Designing a minibinder for a bacterial pyridoxamine 5'-phosphate oxidase domain protein

This site poses a problem of mixed chemistry. Greasy side chains lie among arginines, glutamines and histidines, next to a glycine-containing loop with exposed backbone groups. A binder has to cover the nonpolar patches while finding partners for the polar groups it buries. The target is a bacterial protein containing a pyridoxamine 5'-phosphate oxidase N-terminal domain, and the binder has 83 residues.

Target sequence: MGEVWDREKRIDAEAGEKYRRAIHGFISQYHRDTLSFLMTTRKNGLPMMRPVSTFVEGWTIQTISQHHQVKLTHVRNHPIVGYLFTDAEGEPYNDLGYTKNVWIAGRCEIVEEPDEIQAFFQRRLAATGIGDAHPHDQSYRRVLMKTTPEYLRAEGFAEQQRPVIYKTFPPI

Starting binder: SLRRAAEDTLEEALANATTEEDREDITQAKNKVDAFFIDNIGADDISEAEMIEELKRLLEYLKEKFADSDVMKPLIDKLLDQL

In silico complex, binder last:
């Protein structure tokens, strides 16, 4: 069950559930206009962020990466990552006076098994029309980053600029 | 940008297609190119030269896949010329 927090107190469970589908819908949009950023932690503790594309299934946040990318080294050393989802440019108005944003912290698993990666591409193809670019090129190896959320904070969904916070993620 | 140029070329070809077979083929190529760019957003270590070489390999694969199509061969050649 999701929880909605005022600055000083927890909002009841019914209010939390009211926003859950909208927040899930916001992070599940798969098109160019939704910006997402992945934060990883370097071995020395310094953060690094980059824009990524995502494909969200249930609450699992998925990103394809080439096998040699620096973000994979970071995750192997420190598997807690952050995702920021924000409005695409061209959404200039929010009736609440702020753009929508969702910050998620979670544990990232790196999936290297070819059959699981192929299954991912088939699911993404079915849902979005966007499958694998290089299905037969053995020199072009990809891995799948799968993040299970542990914390979510959303702004721009509740009235009066109140953040919505989830620490548990029941099925949609 | 390389992405915008490729997208514009594929969208124009799709708009001008006159058969269902050609529309299907162009859509397949468009989806492959979209997948390439979507999966390379946020690549930390890839240089522009490496990106171009990988896109070239994809386009050469598509050119072979659609070798018998009078529409697809010149379309893919146009995409290759943008690199």
């Amino acid at each position: 069950m999701g929880e909605v927090w005022d600055r000083e107190k927890r909002i009841d469970a019914e209010a939390g559930e009211k926003y859950r589908r909208a927040i899930h819908g916001f992070i599940s949009q798969y098109h160019r206009d939704t910006l997402s950023f992945l934060m990883t932690t370097r071995k020395n503790g310094l953060p690094m962020m980059r824009p990524v594309s995502t494909f969200v299934e249930g609450w699992t946040i998925q990103t394809i990466s080439q096998h040699h990318q620096v973000k994979l080294t970071h995750v192997r050393n420190h598997p807690i990552v952050g995702y920021l989802f924000t409005d695409a440019e061209g959404e200039p108005y929010n009736d609440l006076g702020y753009t929508k944003n969702v910050w998620i912290a979670g544990r990232c698993e790196i999936v290297e098994e070819p059959d699981e990666i192929q299954a991912f591409f088939q699911r993404r193809l079915a849902a979005t029309g966007i499958g694998d670019a290089h299905p037969h090129d053995q020199s072009y190896r990809r891995v799948l980053m799968k993040t299970t959320p542990e914390y979510l904070r959303a702004e721009g969904f509740a009235e009066q600029q109140r953040p919505v916070i989830y620490k548990t993620f029941p099925p949609i | 940008s390389l992405r915008r140029a490729a997208e514009d070329t594929l969208e124009e070809a799709l708009a001008n297609a006159t058969t269902e077979e050609d529309r299907e083929d162009i859509t397949q190529a468009k989806n492959k190119v979209d997948a390439f760019f979507i999966d390379n957003i946020g690549a930390d270590d890839i240089s522009e030269a490496e990106m171009i070489e990988e896109l070239k390999r994809l386009l050469e694969y598509l050119k072979e896949k659609f070798a018998d199509s009078d529409v697809m061969k010149p379309l893919i050649d146009k995409l290759l010329d943008q690199l």

All structures and outcomes here are computed, with effects judged from a predicted interface rather than measured. Every mutation is in the binder, and each variant is compared with the parent sequence, meaning the best design so far.

1. What does Ile41→Val do? It is predicted to be harmless, with no clear gain. This loop residue rests against the target's Pro51 and Val52, and valine, one carbon smaller, keeps both contacts. The parent sequence stays as it is.

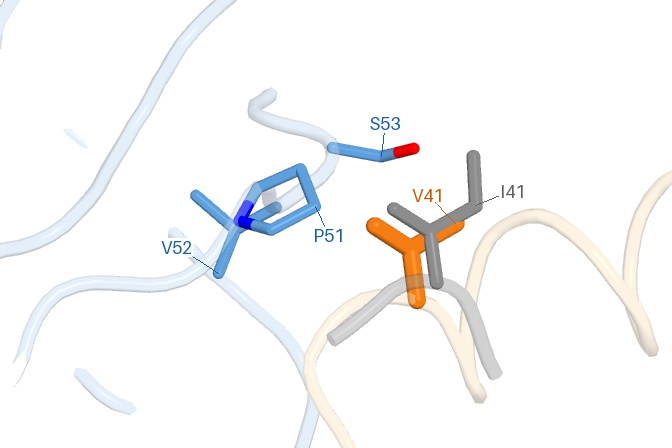
Ile41→Val near the target's Pro51, Val52 and Ser53, with the old side chain gray, the new one orange and target residues blue. In every panel, a dashed line is a polar contact in that particular model; the discussion ignores those that don't recur across predictions.

2. How does Ala35→Phe fare? It is predicted to destabilize the complex severely and is dropped. In the binder's second helix, alanine sits against the target's Ala133. The variant has no reliable modelled placement, so crowding by the ring is only a plausible explanation.

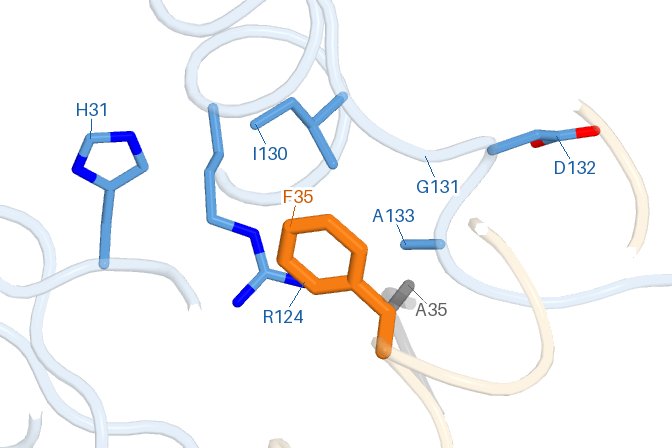
Ala35→Phe with the target's Arg124 and the loop from Ile130 to Ala133.

3. What follows from Glu54→Gln, in the third helix? The mutation is predicted to be helpful and enters the parent sequence. Glutamine keeps glutamate's packing against the target's Tyr140 and adds a hydrogen bond to its Gln66. A neutral amide can donate as well as accept hydrogen bonds, which may suit this spot.

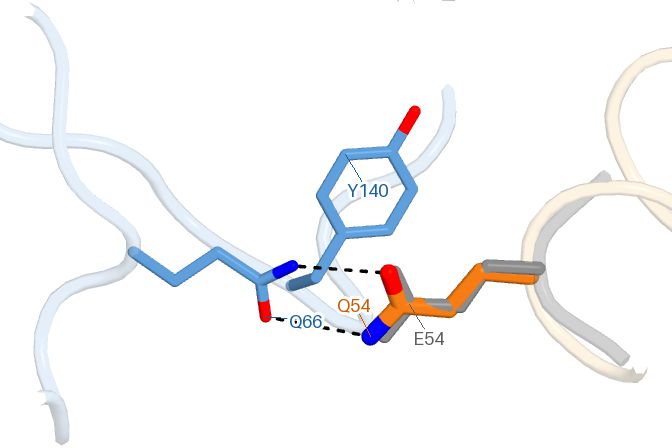
Glu54→Gln with the target's Gln66 and Tyr140.

4. What about Ala43→Tyr + Gln54→Thr? The pair is predicted to be very harmful and is discarded. Tyrosine reaches from the binder's loop to pack against the target's Gln66 and Gln69, hydrogen-bonding to the former. The short threonine still touches target Tyr140 but loses the bond to Gln66. Either mutation could be responsible.

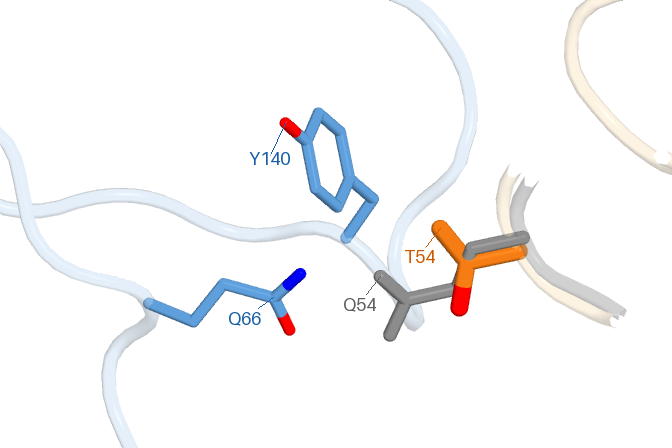
The Gln54→Thr mutation with the target's Gln66 and Tyr140.

5. What does Ile41→Val do now that the binder has Gln54? This time it is predicted to stabilize the complex, and it is kept. Valine holds on to the target's Pro51 and Val52 while giving up a contact with its Leu35. The backbone of binder Ile38 regains a hydrogen bond to target Ser53, but binder Gly42 loses one to Pro51. This exchange does not clearly explain the gain.

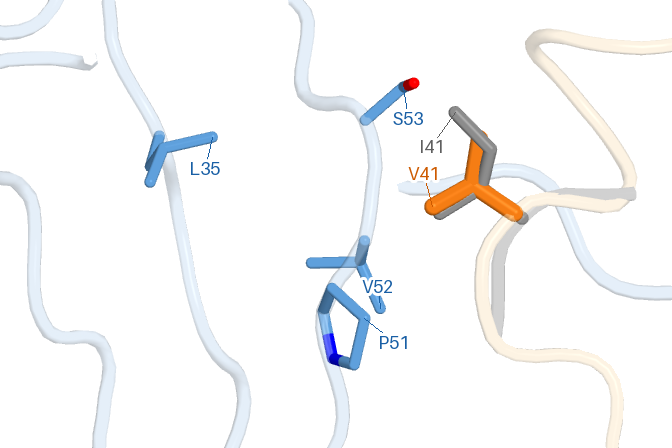
Ile41→Val with the target's Leu35, Pro51, Val52 and Ser53.

6. What is the effect of Ala35→Gly? It is predicted to be strongly harmful and is not retained. Without the methyl group, packing against the target's Ala133 fades, and binder Asn40 loses its hydrogen bond to target Tyr140. Glycine also favors helices less than alanine does, which may matter in this parent sequence.

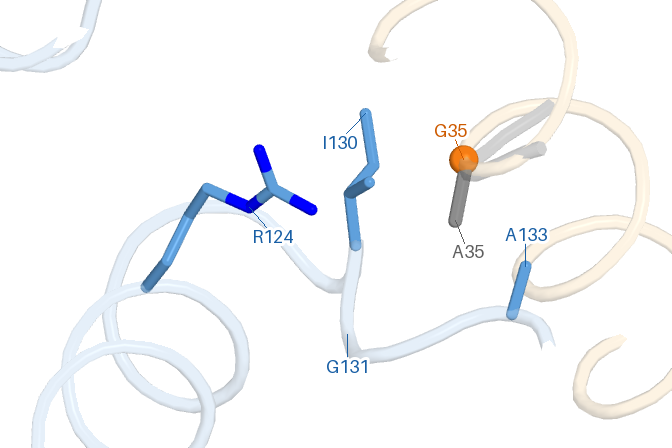
Ala35→Gly with the target's Arg124, Ile130, Gly131 and Ala133.

7. How does the second helix respond to Phe36→Met? The mutation is predicted to destabilize the complex, so phenylalanine stays. Its ring packs against the target's Tyr140, whereas methionine only grazes Ala133 and His134. Hydrogen bonds from binder Asn40 and Gln54 also disappear, suggesting that the ring supports nearby polar contacts.

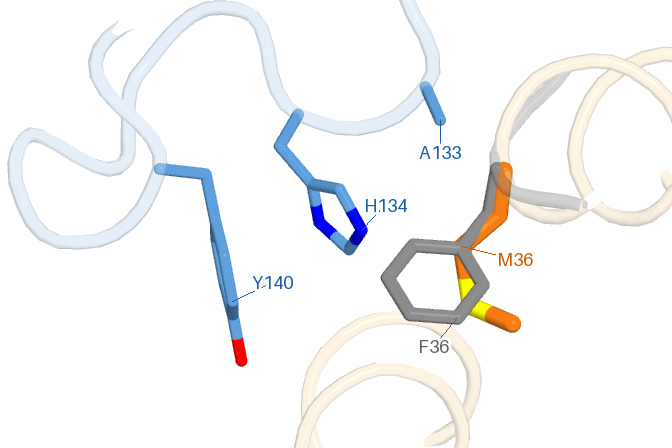
Phe36→Met with the target's Ala133, His134 and Tyr140.

8. What comes of Asn40→Gln, one turn further along? It is predicted to be harmful and is set aside. Both amides hydrogen-bond to the target's Gln66 and Tyr140, so the contacts do not explain the loss. The longer side chain may make the same bonds with poorer geometry.

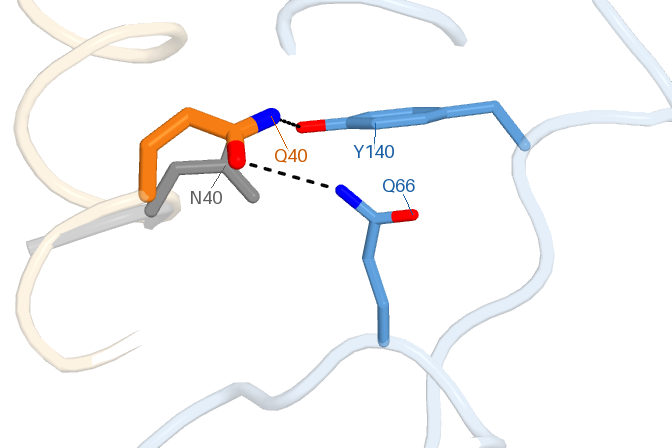
Asn40→Gln with the target's Gln66 and Tyr140.

9. And Ala35→Asn? This is predicted to destabilize the complex greatly, and alanine remains. Asparagine adds packing against the target's Ile130 and Gly131 and a hydrogen bond to the Gly131 backbone. However, binder Asn31 loses its hold on target Gly129 and Ile130, so the new contacts may displace existing ones.

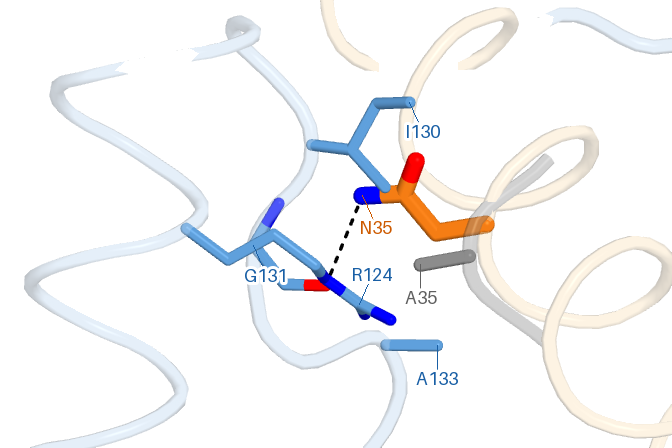
Ala35→Asn with the target's Arg124, Ile130, Gly131 and Ala133.

10. What happens with Phe36→Ile + Val41→Thr? Together they are predicted to be harmful, and neither is kept. Isoleucine packs against the target's Ala133 and His134 in place of Tyr140. Threonine preserves valine's contacts and adds a hydrogen bond to target Ser53. The loss of the ring echoes variant 7, although the two effects cannot be separated here.

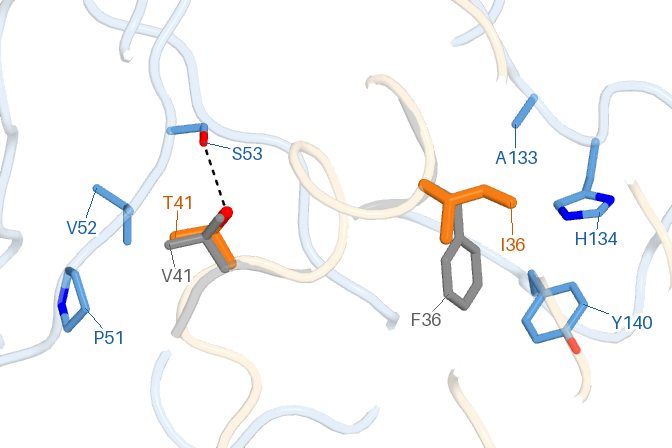
Phe36→Ile + Val41→Thr with the target's Pro51, Val52, Ser53, Ala133, His134 and Tyr140.

11. Where does Asn31→Ala + Ile38→Asn lead? This second-helix pair is predicted to stabilize the complex and joins the parent sequence. Alanine gives up a hydrogen bond to the target's Gly129 backbone. At binder position 38, packing against target Tyr30 and Ser53 gives way to hydrogen bonds with Tyr30 and His31. A polar side chain may suit these neighbors, but the credit belongs to the pair.

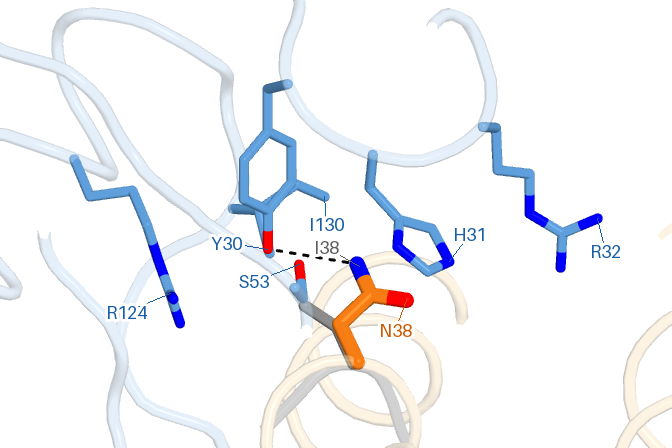
The Ile38→Asn mutation with target residues including Tyr30, His31 and Ser53.

12. What results from Asp34→Asn + Arg57→Glu? The variant is predicted to be harmful and is dropped. Binder position 34 only brushes the target's Ile130, before and after. In the third helix, arginine's salt bridge to target Asp137 and hydrogen bond to Ser139 are replaced by two negative charges close together. That repulsion is the likelier cause, though it is not tested alone.

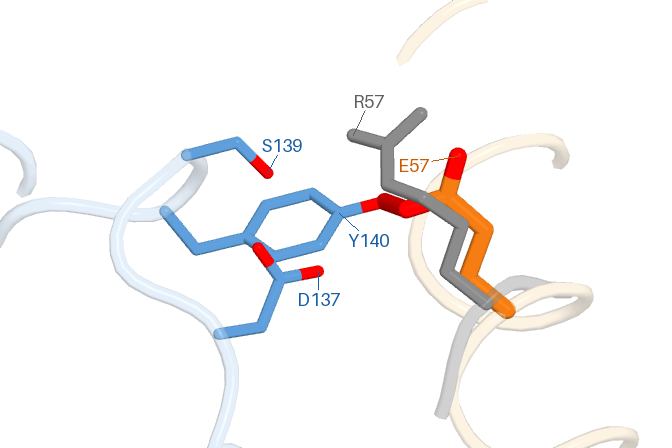
The Arg57→Glu mutation with the target's Asp137, Ser139 and Tyr140.

13. How does Ala35→Lys + Asp45→Val turn out? It is predicted to be severely harmful and goes no further. The model cannot place this binder with confidence. Lysine puts a long, charged side chain where alanine meets the target's Ala133, while valine removes a charge from the binder's loop near target Val70. Earlier results make binder position 35 a suspect without clearing position 45.

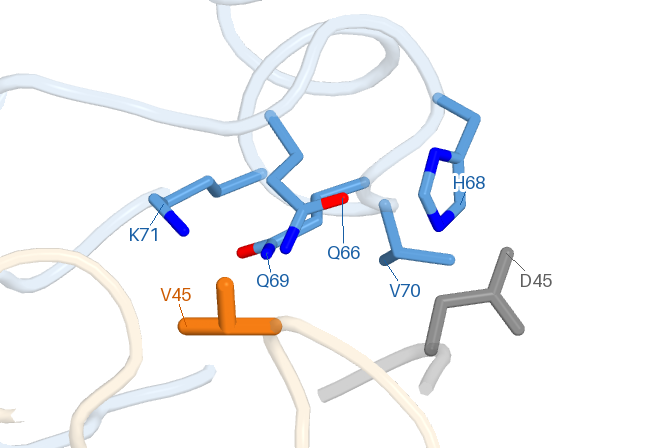
Asp45→Val, laid onto the earlier design's pose, with the target's Gln66 and His68 through Lys71.

14. What does Asn38→Ala + Asp44→Ser do? It is predicted to destabilize the complex, leaving the parent sequence unchanged. Alanine cannot make asparagine's hydrogen bonds to the target's Tyr30 and His31. Serine loses the salt bridge to target Arg50, with a backbone hydrogen bond to Gln69 appearing instead. Either loss could contribute.

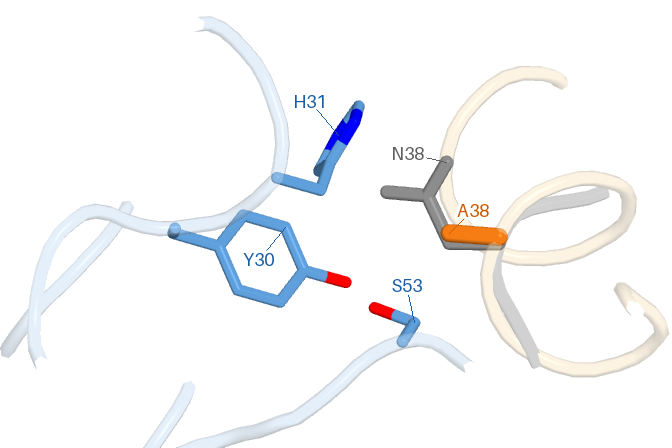
The Asn38→Ala mutation with the target's Tyr30, His31 and Ser53.

15. What about Ala43→His + Asp45→Met, both in the loop? They are predicted to be very harmful and are discarded. Histidine, like alanine, scarcely reaches the target's Gln69, while methionine packs against His68, Gln69 and Val70, which aspartate only skims. Binder Tyr61 loses contact with target His134, but the contacts offer little explanation for so large a drop.

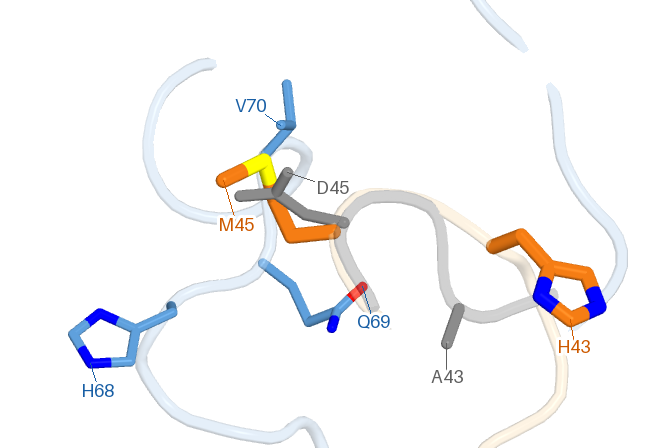
Ala43→His + Asp45→Met with the target's His68, Gln69 and Val70.

16. What is the combined effect of Lys32→Gln + Ala35→Gly + Asp44→His + Tyr61→His? The set is predicted to be helpful and becomes the parent sequence. Glutamine hydrogen-bonds to the backbone of the target's Ala133, where lysine used that of Asp132, and binder Ala31 gains a backbone hydrogen bond to target Gly131. The histidines give up the salt bridge to target Arg50 and close contact with its His134 and His136. Glycine, costly alone in variant 6, may let the helix settle differently against the target's loop in this context. No single mutation can be credited.

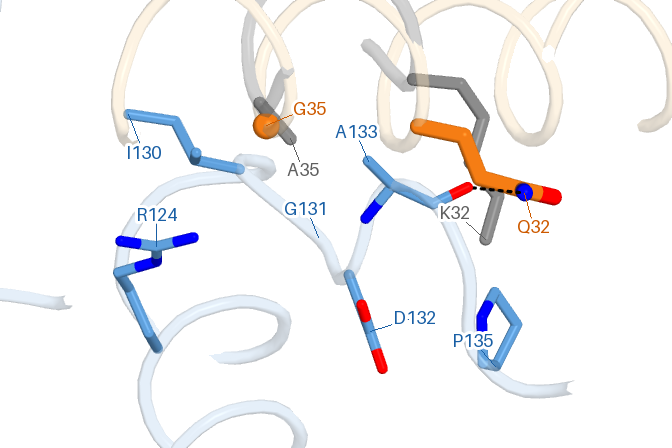
The Lys32→Gln + Ala35→Gly mutations with the target's Arg124, Ile130 through Ala133, and Pro135.

17. How does Asn38→His + Asp39→Trp fare? It is predicted to destabilize the complex sharply and is not kept. In the parent sequence, binder Asn38 now hydrogen-bonds to the target's Ser53, while binder Asp39 packs against target Ile64 and forms a salt bridge with Arg124. No dependable binding arrangement emerges for the variant, perhaps because two rings crowd the site and the charge pair is gone.

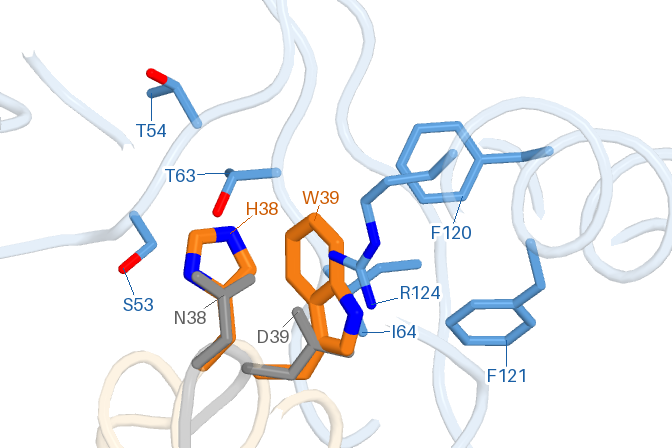
Asn38→His + Asp39→Trp, laid onto the earlier design's pose, with target residues including Ser53, Ile64 and Arg124.

18. What follows from Gln54→Glu + Arg57→Met? The pair is predicted to be strongly harmful and is dropped. The model finds no convincing fit. Glutamate undoes variant 3, removing the amide that bonds to the target's Gln66, and methionine cannot replace arginine's salt bridge to target Asp137. Both changes make the binder more negative near that aspartate, which may contribute.

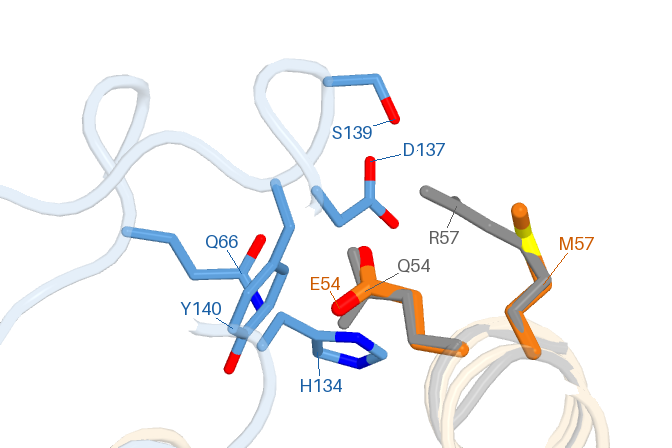
Gln54→Glu + Arg57→Met, laid onto the earlier design's pose, with the target's Gln66, His134, Asp137, Ser139 and Tyr140.

The best design overall is variant 16, which also carries the mutations of variants 3, 5 and 11. It is predicted to bind far better than the starting design, with a confidently modelled interface.

Final binder: SLRRAAEDTLEEALANATTEEDREDITQAKAQVDGFFNDNVGAHDISEAEMIEQLKRLLEHLKEKFADSDVMKPLIDKLLDQL

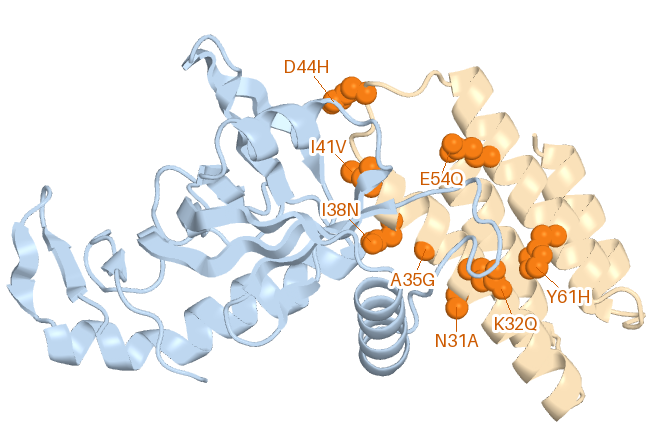
The final complex, with the target pale blue, the binder pale orange and side chains that differ from the start shown as orange spheres.

The predictions favor an interface carried by the binder's second helix, the following loop and the third helix. Around the target's Gln66 and Tyr140, they favor an aromatic ring at binder position 36, a short amide at 40 and a longer amide at 54. A compact nonpolar side chain at binder position 41 covers target Pro51 and Val52. Binder Asn38 bonds to target Ser53, while binder Asp39 and Arg57 complement target Arg124 and Asp137, although these three are tested only in combinations.

Facing the target's loop around Ala133, the predictions favor a very small residue at binder position 35: alanine or, in the final context, glycine. They disfavor anything larger there, the loss of the ring at 36, and variants that remove the charge pairs at 39 or 57. Variants that enlarge position 43 or make 45 nonpolar also fare poorly, even when they add contacts.